# Swapping side chains on a minibinder for a DUF3617 family protein

The target is a DUF3617 family protein from an Alphaproteobacteria bacterium.

Target sequence: MQNRSAIPLSMVLLATLTASSASFAEDDFPLVGTYTENQPCKAGASDPNVSRVKITPTEIDSVFGLCTILQKKREGNTFAVHVDCKGPGGQMLGDVTFTMRDDKTVDFSDQDQTYNAVLYKCP

Starting binder: MTEEELRAAQEEFREGLRRFAERVPVEDLLPAERRLYEQAMERPPRSPELRAWILNYFEAVAEERARQ

The two are predicted to dock like this:
């Protein structure tokens, strides 16, 4: 009759283990996606007159070429990203900033605020 | 670097971009190239490394257009 007391303790341990899995959600880098610059993105839009930015967990493809993400830091809605870019200007280490306005709109700038764009996430 | 030296370097950078524009009409640039040119003219980078990179970027663009 009392052999069920160990089972309740085991079920409590199982419940505590399941609570930890939520911490691995893709919210860690919510910027992943494809974007258009300075105008809203439309489904299937491959207009060569519209600048695009693609962000993966490890790379940013933009006007600066293909940039490898070396480090990310988040402060609120702002991501400071240290990158190694390889593009028409050659190879350069730099820093870029992304600030989320909402889930589909992101402000992008370089470390000197020379190049700025509003990114609109594609469906 | 002093602020006067920085302003002189940024003006020299603008001159480099103007020389590029003598070779390639800005209206013929791709959208991202054009925006980079326009924003770099308006806000030249404080970083000498970024100024050099942008000038090399447009030298590569000019060379590509010359082959066409």
């Amino acid at each position: 009759m009392q052999n069920r007391s160990a089972i309740p303790l085991s079920m409590v341990l199982l419940a505590t283990l399941t609570a930890s899995s939520a911490s691995f959600a893709e919210d860690d880098f919510p910027l992943v996606g494809t974007y258009t610059e300075n105008q809203p993105c439309k489904a299937g839009a491959s207009d060569p007159n519209v600048s695009r930015v693609k962000i993966t967990p490890t790379e940013i493809d933009s006007v600066f070429g293909l940039c490898t993400i070396l480090q990310k830091k988040r402060e609120g809605n702002t991501f400071a990203v240290h990158v190694d870019c390889k593009g028409p200007g050659g190879q350069m280490l730099g820093d870029v900033t992304f600030t989320m306005r909402d889930d589909k709109t992101v402000d992008f700038s370089d470390q000197d605020q020379t190049y700025n764009a509003v990114l609109y996430k594609c469906p | 670097m002093t602020e006067e030296e920085l302003r002189a370097a940024q003006e020299e950078f603008r001159e480099g971009l103007r020389r590029f524009a003598e070779r390639v009409p800005v209206e013929d640039l791709l959208p991202a190239e054009r925006r980079l040119y326009e924003q770099a003219m308006e806000r030249p980078p404080r970083s000498p490394e970024l100024r050099a990179w942008i000038l090399n970027y447009f030298e590569a663009v000019a060379e590509e257009r010359a082959r066409q």

Every structure here is computed rather than measured, as is every verdict on whether a swap helps binding, hurts it or leaves it alone.

## R46K

Binder loop residue Arg46 hydrogen-bonds to target Asp112 through its backbone. With lysine there, predicted binding is essentially unchanged, and the starting design remains the incumbent. The bond survives, as one would expect when it needs no side chain.

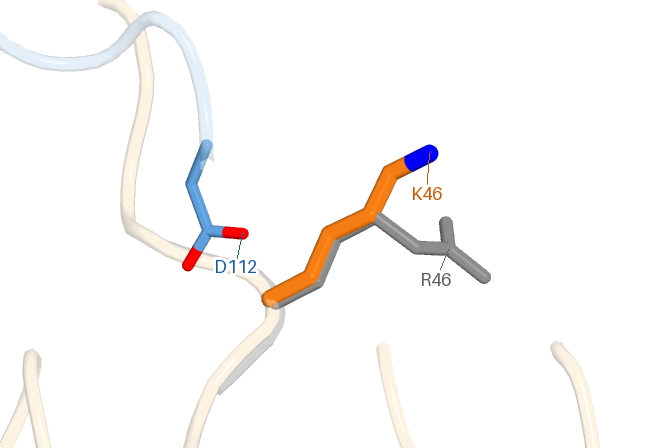
R46K beside target Asp112, with the old side chain in gray, the new one in orange and target residues in blue. Only one of the repeated predictions is pictured each time, with dashes for its possible hydrogen bonds; the text counts only contacts that most of the models share.

## P45Y

Next door, binder Pro45 rests against target Asp112 and Thr114. Tyrosine is predicted to weaken binding greatly. It touches only Thr114, and binder Arg35, Arg43 and Arg46 lose hydrogen bonds. Trading a compact, rigid residue for a bulky one probably unsettles the loop.

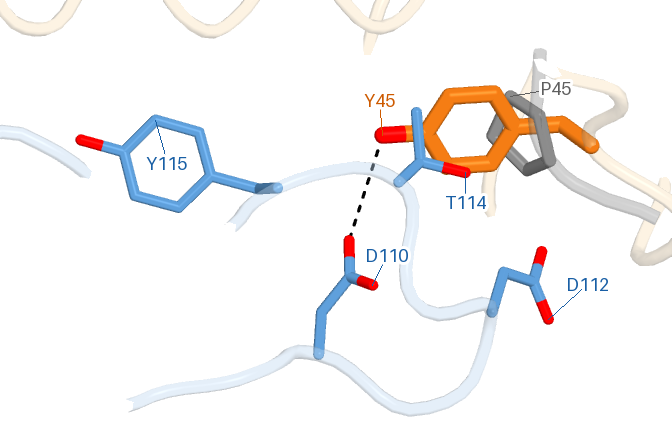
P45Y with target Asp110, Asp112, Thr114 and Tyr115.

## Q39F and R43S

Gln39, in the binder's second helix, lies against target Tyr115 and hydrogen-bonds to the backbone of Asn116. Binder Arg43 bonds to the backbones of target Gln113 and Thr114. Together, these swaps are expected to reduce affinity.

Phe39 contacts target residues 114–116, and Ser43 keeps a backbone bond to Thr114, but the side-chain hydrogen bonds are gone. Either loss could be responsible.

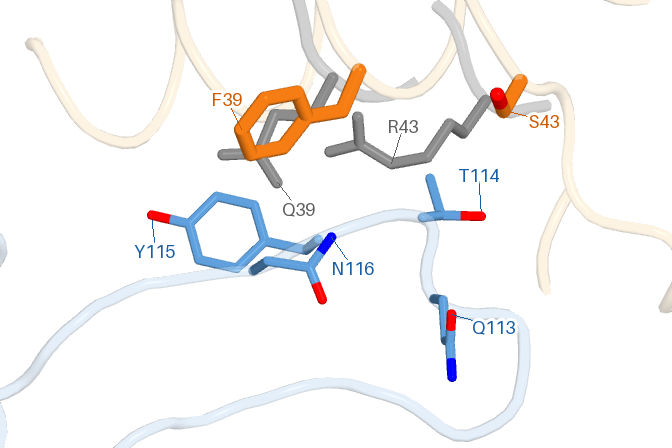
Q39F and R43S with target Gln113, Thr114, Tyr115 and Asn116.

## P31V, N56Q, Y57W and A60L

Binder Pro31 touches target Asn49. On the binder's third helix, Asn56 meets target Gly89, Tyr57 meets Val63 and Pro88, and Ala60 meets Pro88. The design is far inferior by the score.

Val31 and Gln56 keep their partners, Trp57 shifts toward target Phe64 and Gly89, and Leu60 only grazes Pro88. Binder Pro45 loses its contacts, suggesting that the added bulk repositions the binder, though no single swap can be blamed.

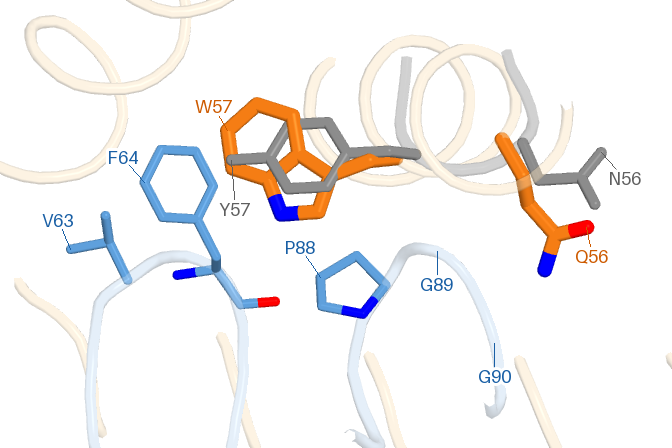
Y57W and N56Q with target Val63, Phe64, Pro88, Gly89 and Gly90.

## Q39S, A40Y, R43Y and Y57V

Binder Ala40 only brushes target Thr114. It changes along with Gln39 and Arg43, which bond to the target backbone, and Tyr57, which covers target Val63 and Pro88. Affinity is expected to fall sharply.

Tyr40 gains a hydrogen bond to target Asp110, and Val57 touches Gly89. However, positions 39 and 43 lose their hydrogen bonds and binder Pro45 disengages, which plausibly outweighs the gains.

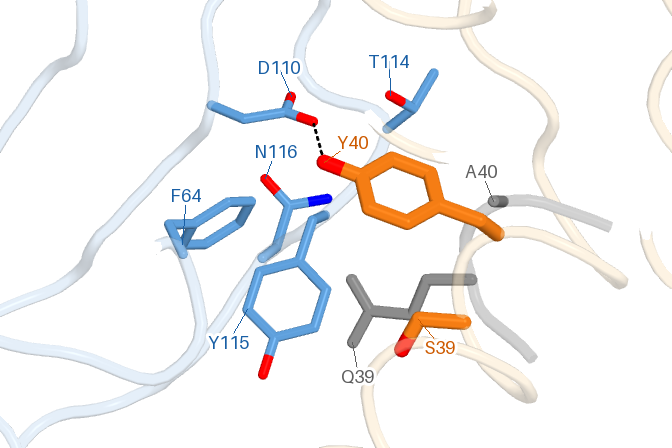
Q39S and A40Y with target Phe64, Asp110, Thr114, Tyr115 and Asn116.

## Q39T and W53G

Binder Trp53 spreads across target Phe64, Gly89, Gly90 and Met92 and hydrogen-bonds to the Gly90 backbone. It is replaced together with Gln39, the partner of target Tyr115 and Asn116. The pair is predicted to weaken binding severely.

No reliable bound arrangement emerges. Glycine removes a broad nonpolar surface and threonine has less reach than glutamine, so both sides of the interface may suffer.

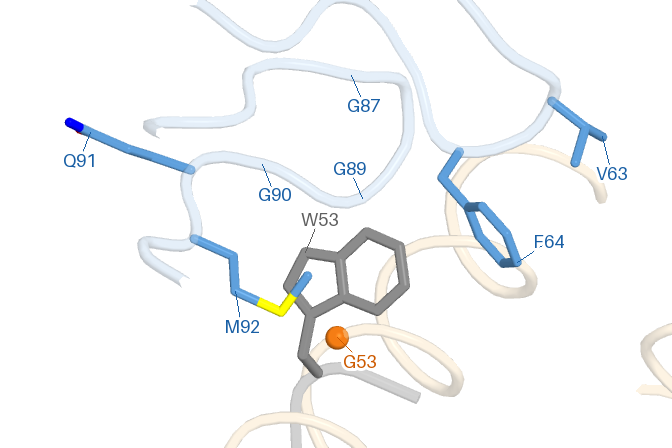
W53G with target Val63, Phe64, Gly87, Gly89, Gly90, Gln91 and Met92.

## Y57D

Here only binder Tyr57, lying on target Val63 and Pro88, changes. The design is about level by the score, and the incumbent stays. Asp57 merely skims target Phe64, Pro88 and Gly89, so the aromatic ring appears dispensable.

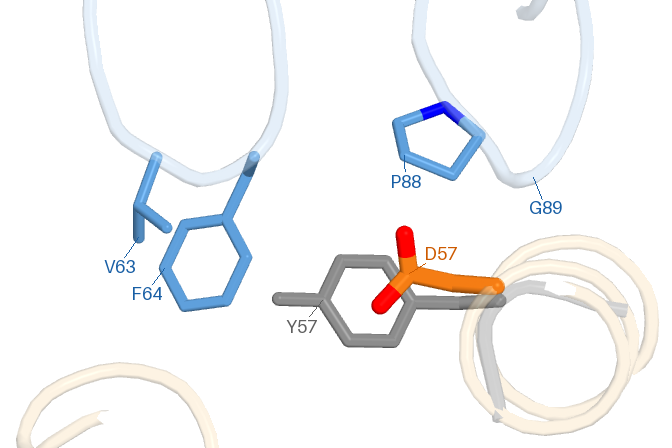
Y57D with target Val63, Phe64, Pro88 and Gly89.

## W53D

Aspartate now replaces binder Trp53, the ring spanning target Phe64 to Met92. This swap is expected to reduce affinity. Asp53 retains only Met92, which binder Leu50 no longer touches. A short, charged side chain is probably a poor cover for this largely nonpolar patch.

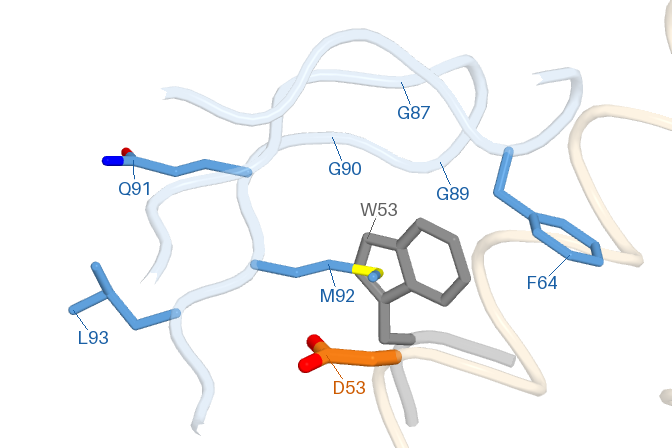
W53D with target Phe64, Gly87, Gly89, Gly90, Gln91, Met92 and Leu93.

## A32G

Ala32, in the binder's second helix, sits against target Val63. Glycine is predicted to strengthen binding, and this design becomes the incumbent.

Gly32 makes only glancing contact with target Ser51 and Val63. Removing the methyl group may let the helix settle more comfortably, but the contacts offer no clear explanation.

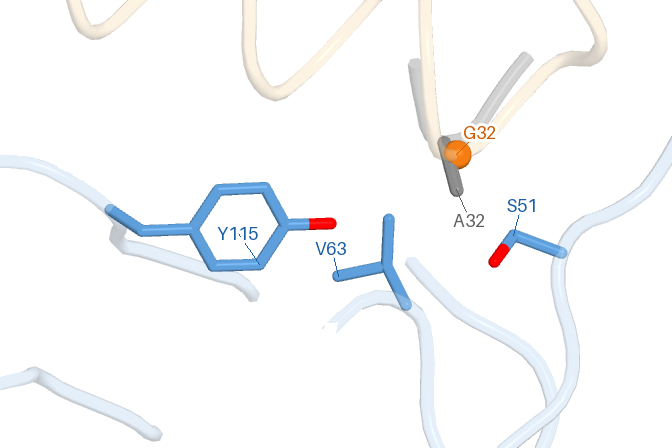
A32G with target Ser51, Val63 and Tyr115.

## P45A

Binder Pro45, against target Asp112 and Thr114, now becomes alanine. The result is inferior to the incumbent by the score. Ala45 still touches Asp112 and adds a backbone hydrogen bond to Thr114. Since both a small and a large replacement fall short, proline's restraint on the loop probably matters.

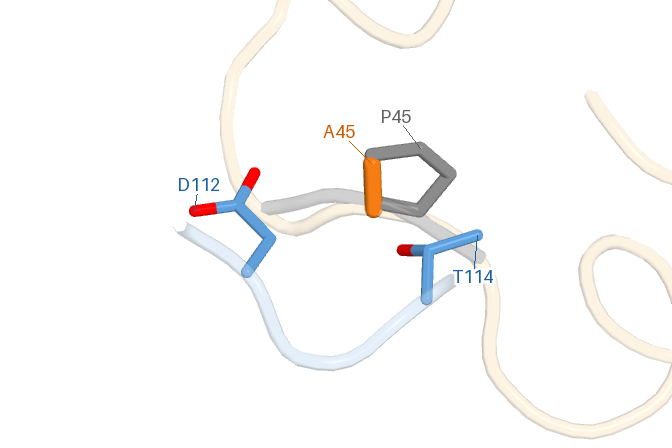
P45A with target Asp112 and Thr114.

## E33R, L36I, A40F and Y57K

Binder Glu33 and Ala40 lightly touch target Val63 and Thr114, respectively, while Leu36 leans on Tyr115. In the incumbent, Tyr57 contacts target Val63 and Pro88 and also bonds to the Val63 backbone. A large drop in affinity is expected from this set.

The complex cannot be modelled with confidence. Crowding or added positive charge could contribute, but the effects cannot be separated.

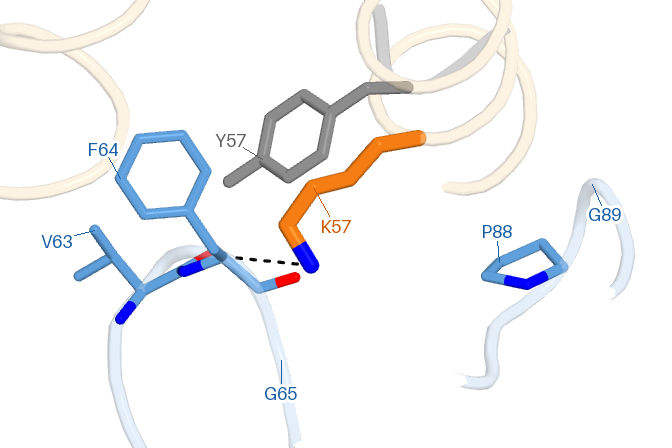
Y57K with target Val63, Phe64, Gly65, Pro88 and Gly89.

## P45R and N56K

Binder Pro45 contacts target Asp112 and Thr114, and Asn56 contacts Gly89. With both replaced, the design is far inferior by the score and has no dependable docked structure. Losing proline fits the earlier results, even with a positive charge that might have suited Asp112, although Lys56 may share the blame.

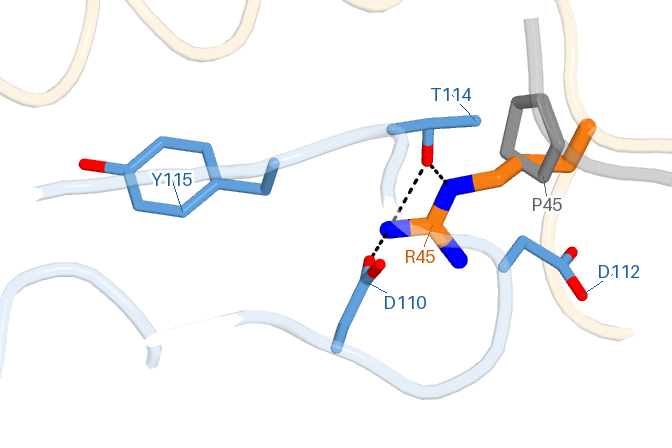
P45R with target Asp110, Asp112, Thr114 and Tyr115.

## S47V

Binder loop residue Ser47 makes a backbone hydrogen bond to target Asp112. Valine is predicted to weaken binding. It keeps that bond and presses against Asp112, but a purely nonpolar side chain probably suits a carboxylate less well than a hydroxyl does.

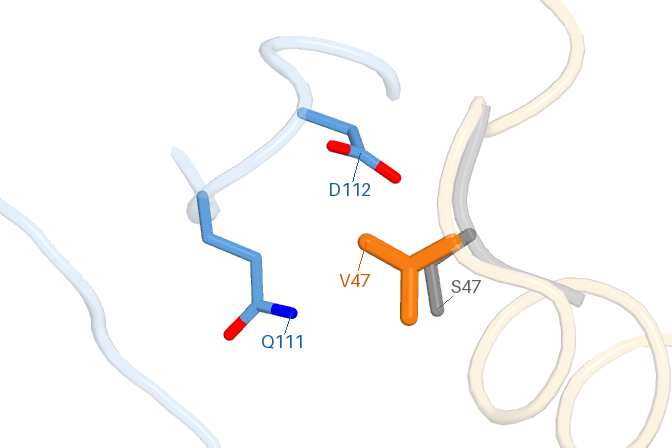
S47V with target Gln111 and Asp112.

## R18L and W53F

Arg18, in the binder's first helix, has no lasting target contact. Trp53 covers target Phe64, Gly89 and Met92 and bonds to the Gly90 backbone. These swaps are expected to enhance affinity, and both join Gly32 in the new incumbent.

Phe53 gives up the hydrogen bond but contacts target Phe64 and the stretch from Gly89 to Met92. Binder Ser47 gains hydrogen bonds to target Gln111 and Asp112. The smaller ring may fit better, though Leu18, still away from the target, could help indirectly.

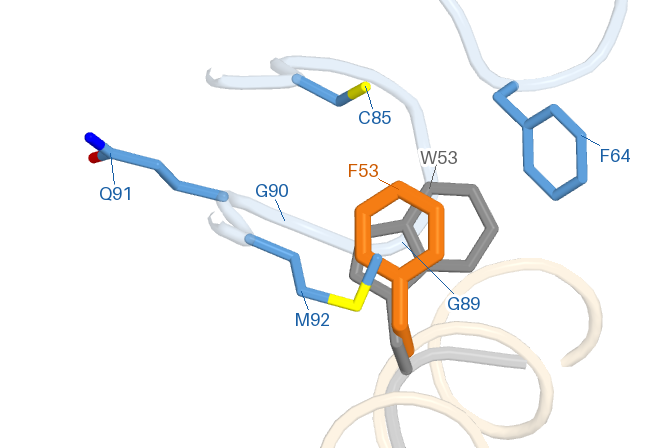
W53F with target Phe64, Cys85, Gly89, Gly90, Gln91 and Met92.

## T2S and V61I

Neither binder Thr2 nor Val61 touches the target consistently. Predicted affinity holds about steady, so the incumbent is kept. Both replacements are conservative and also stay off the interface.

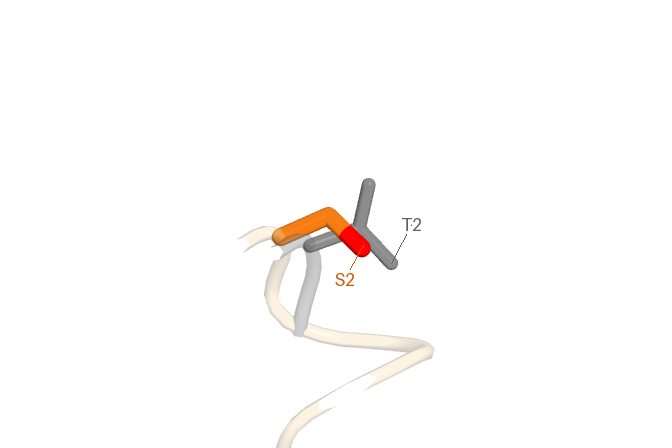
T2S, with no target residue near enough to draw.

## M1Q, Y37F, S47T and Y57Q

Binder Met1 and Tyr37 make no steady target contact. Ser47 bonds to target Gln111 and Asp112, and Tyr57 rests on Val63 and Pro88. The design is superior by the score, and all four swaps are kept.

Thr47 preserves serine's hydrogen bonds. It is shaped like valine but has a hydroxyl, supporting the idea that polarity matters here. Gln57 hydrogen-bonds to the target's Val63 backbone, while Gln1 and Phe37 remain uninvolved. No swap can be credited alone.

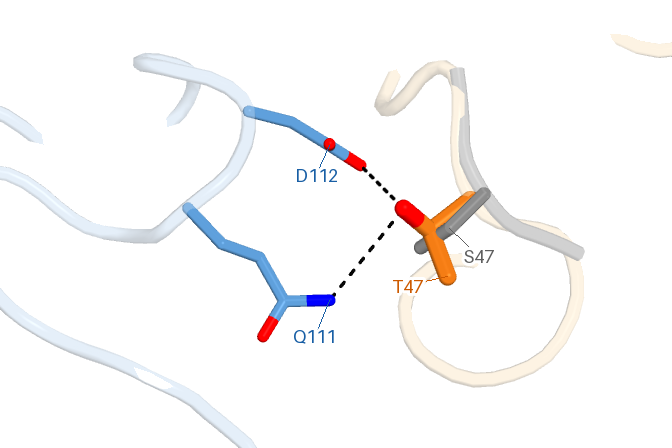
S47T with target Gln111 and Asp112.

## The resulting design

This last incumbent is the best overall, carrying M1Q, R18L, A32G, Y37F, S47T, W53F and Y57Q. Its interface is modelled confidently, and it is predicted to bind far more strongly than the starting design.

Final binder: QTEEELRAAQEEFREGLLRFAERVPVEDLLPGERRLFEQAMERPPRTPELRAFILNQFEAVAEERARQ

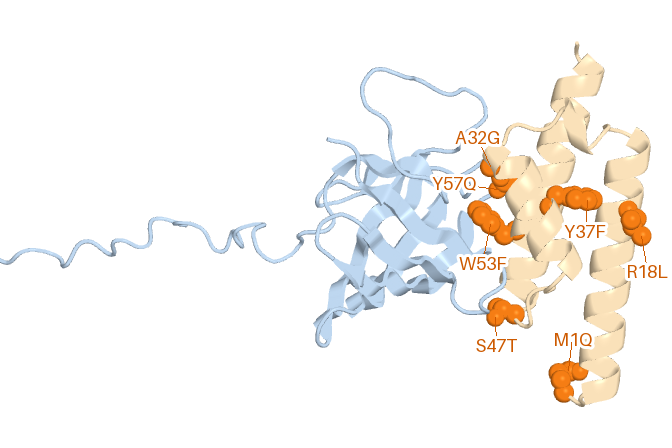
The final complex, with the target in pale blue, the binder in pale orange and side chains that differ from the start as orange spheres.

## What this target wants

Along target Gln111 to Asn116, the predictions favor a well-shaped binder loop rich in hydrogen bonds. That means proline at 45, a small hydroxyl-bearing residue at 47 and, on evidence from combined swaps, Gln39 and Arg43 reaching the target backbone. Binder Arg35 and Leu36 sit against target Tyr115, while position 46 works through its backbone and accepts lysine.

Around target Phe64 and Met92, the predictions favor an aromatic ring at binder position 53, with phenylalanine in the best design and Leu50 alongside. Near target Val63, they prefer glycine to alanine at binder position 32 and tolerate a polar residue at 57.

They argue against replacing binder Pro45, putting aspartate at 53 or valine at 47, and, more tentatively, adding several bulky side chains to the interface at once.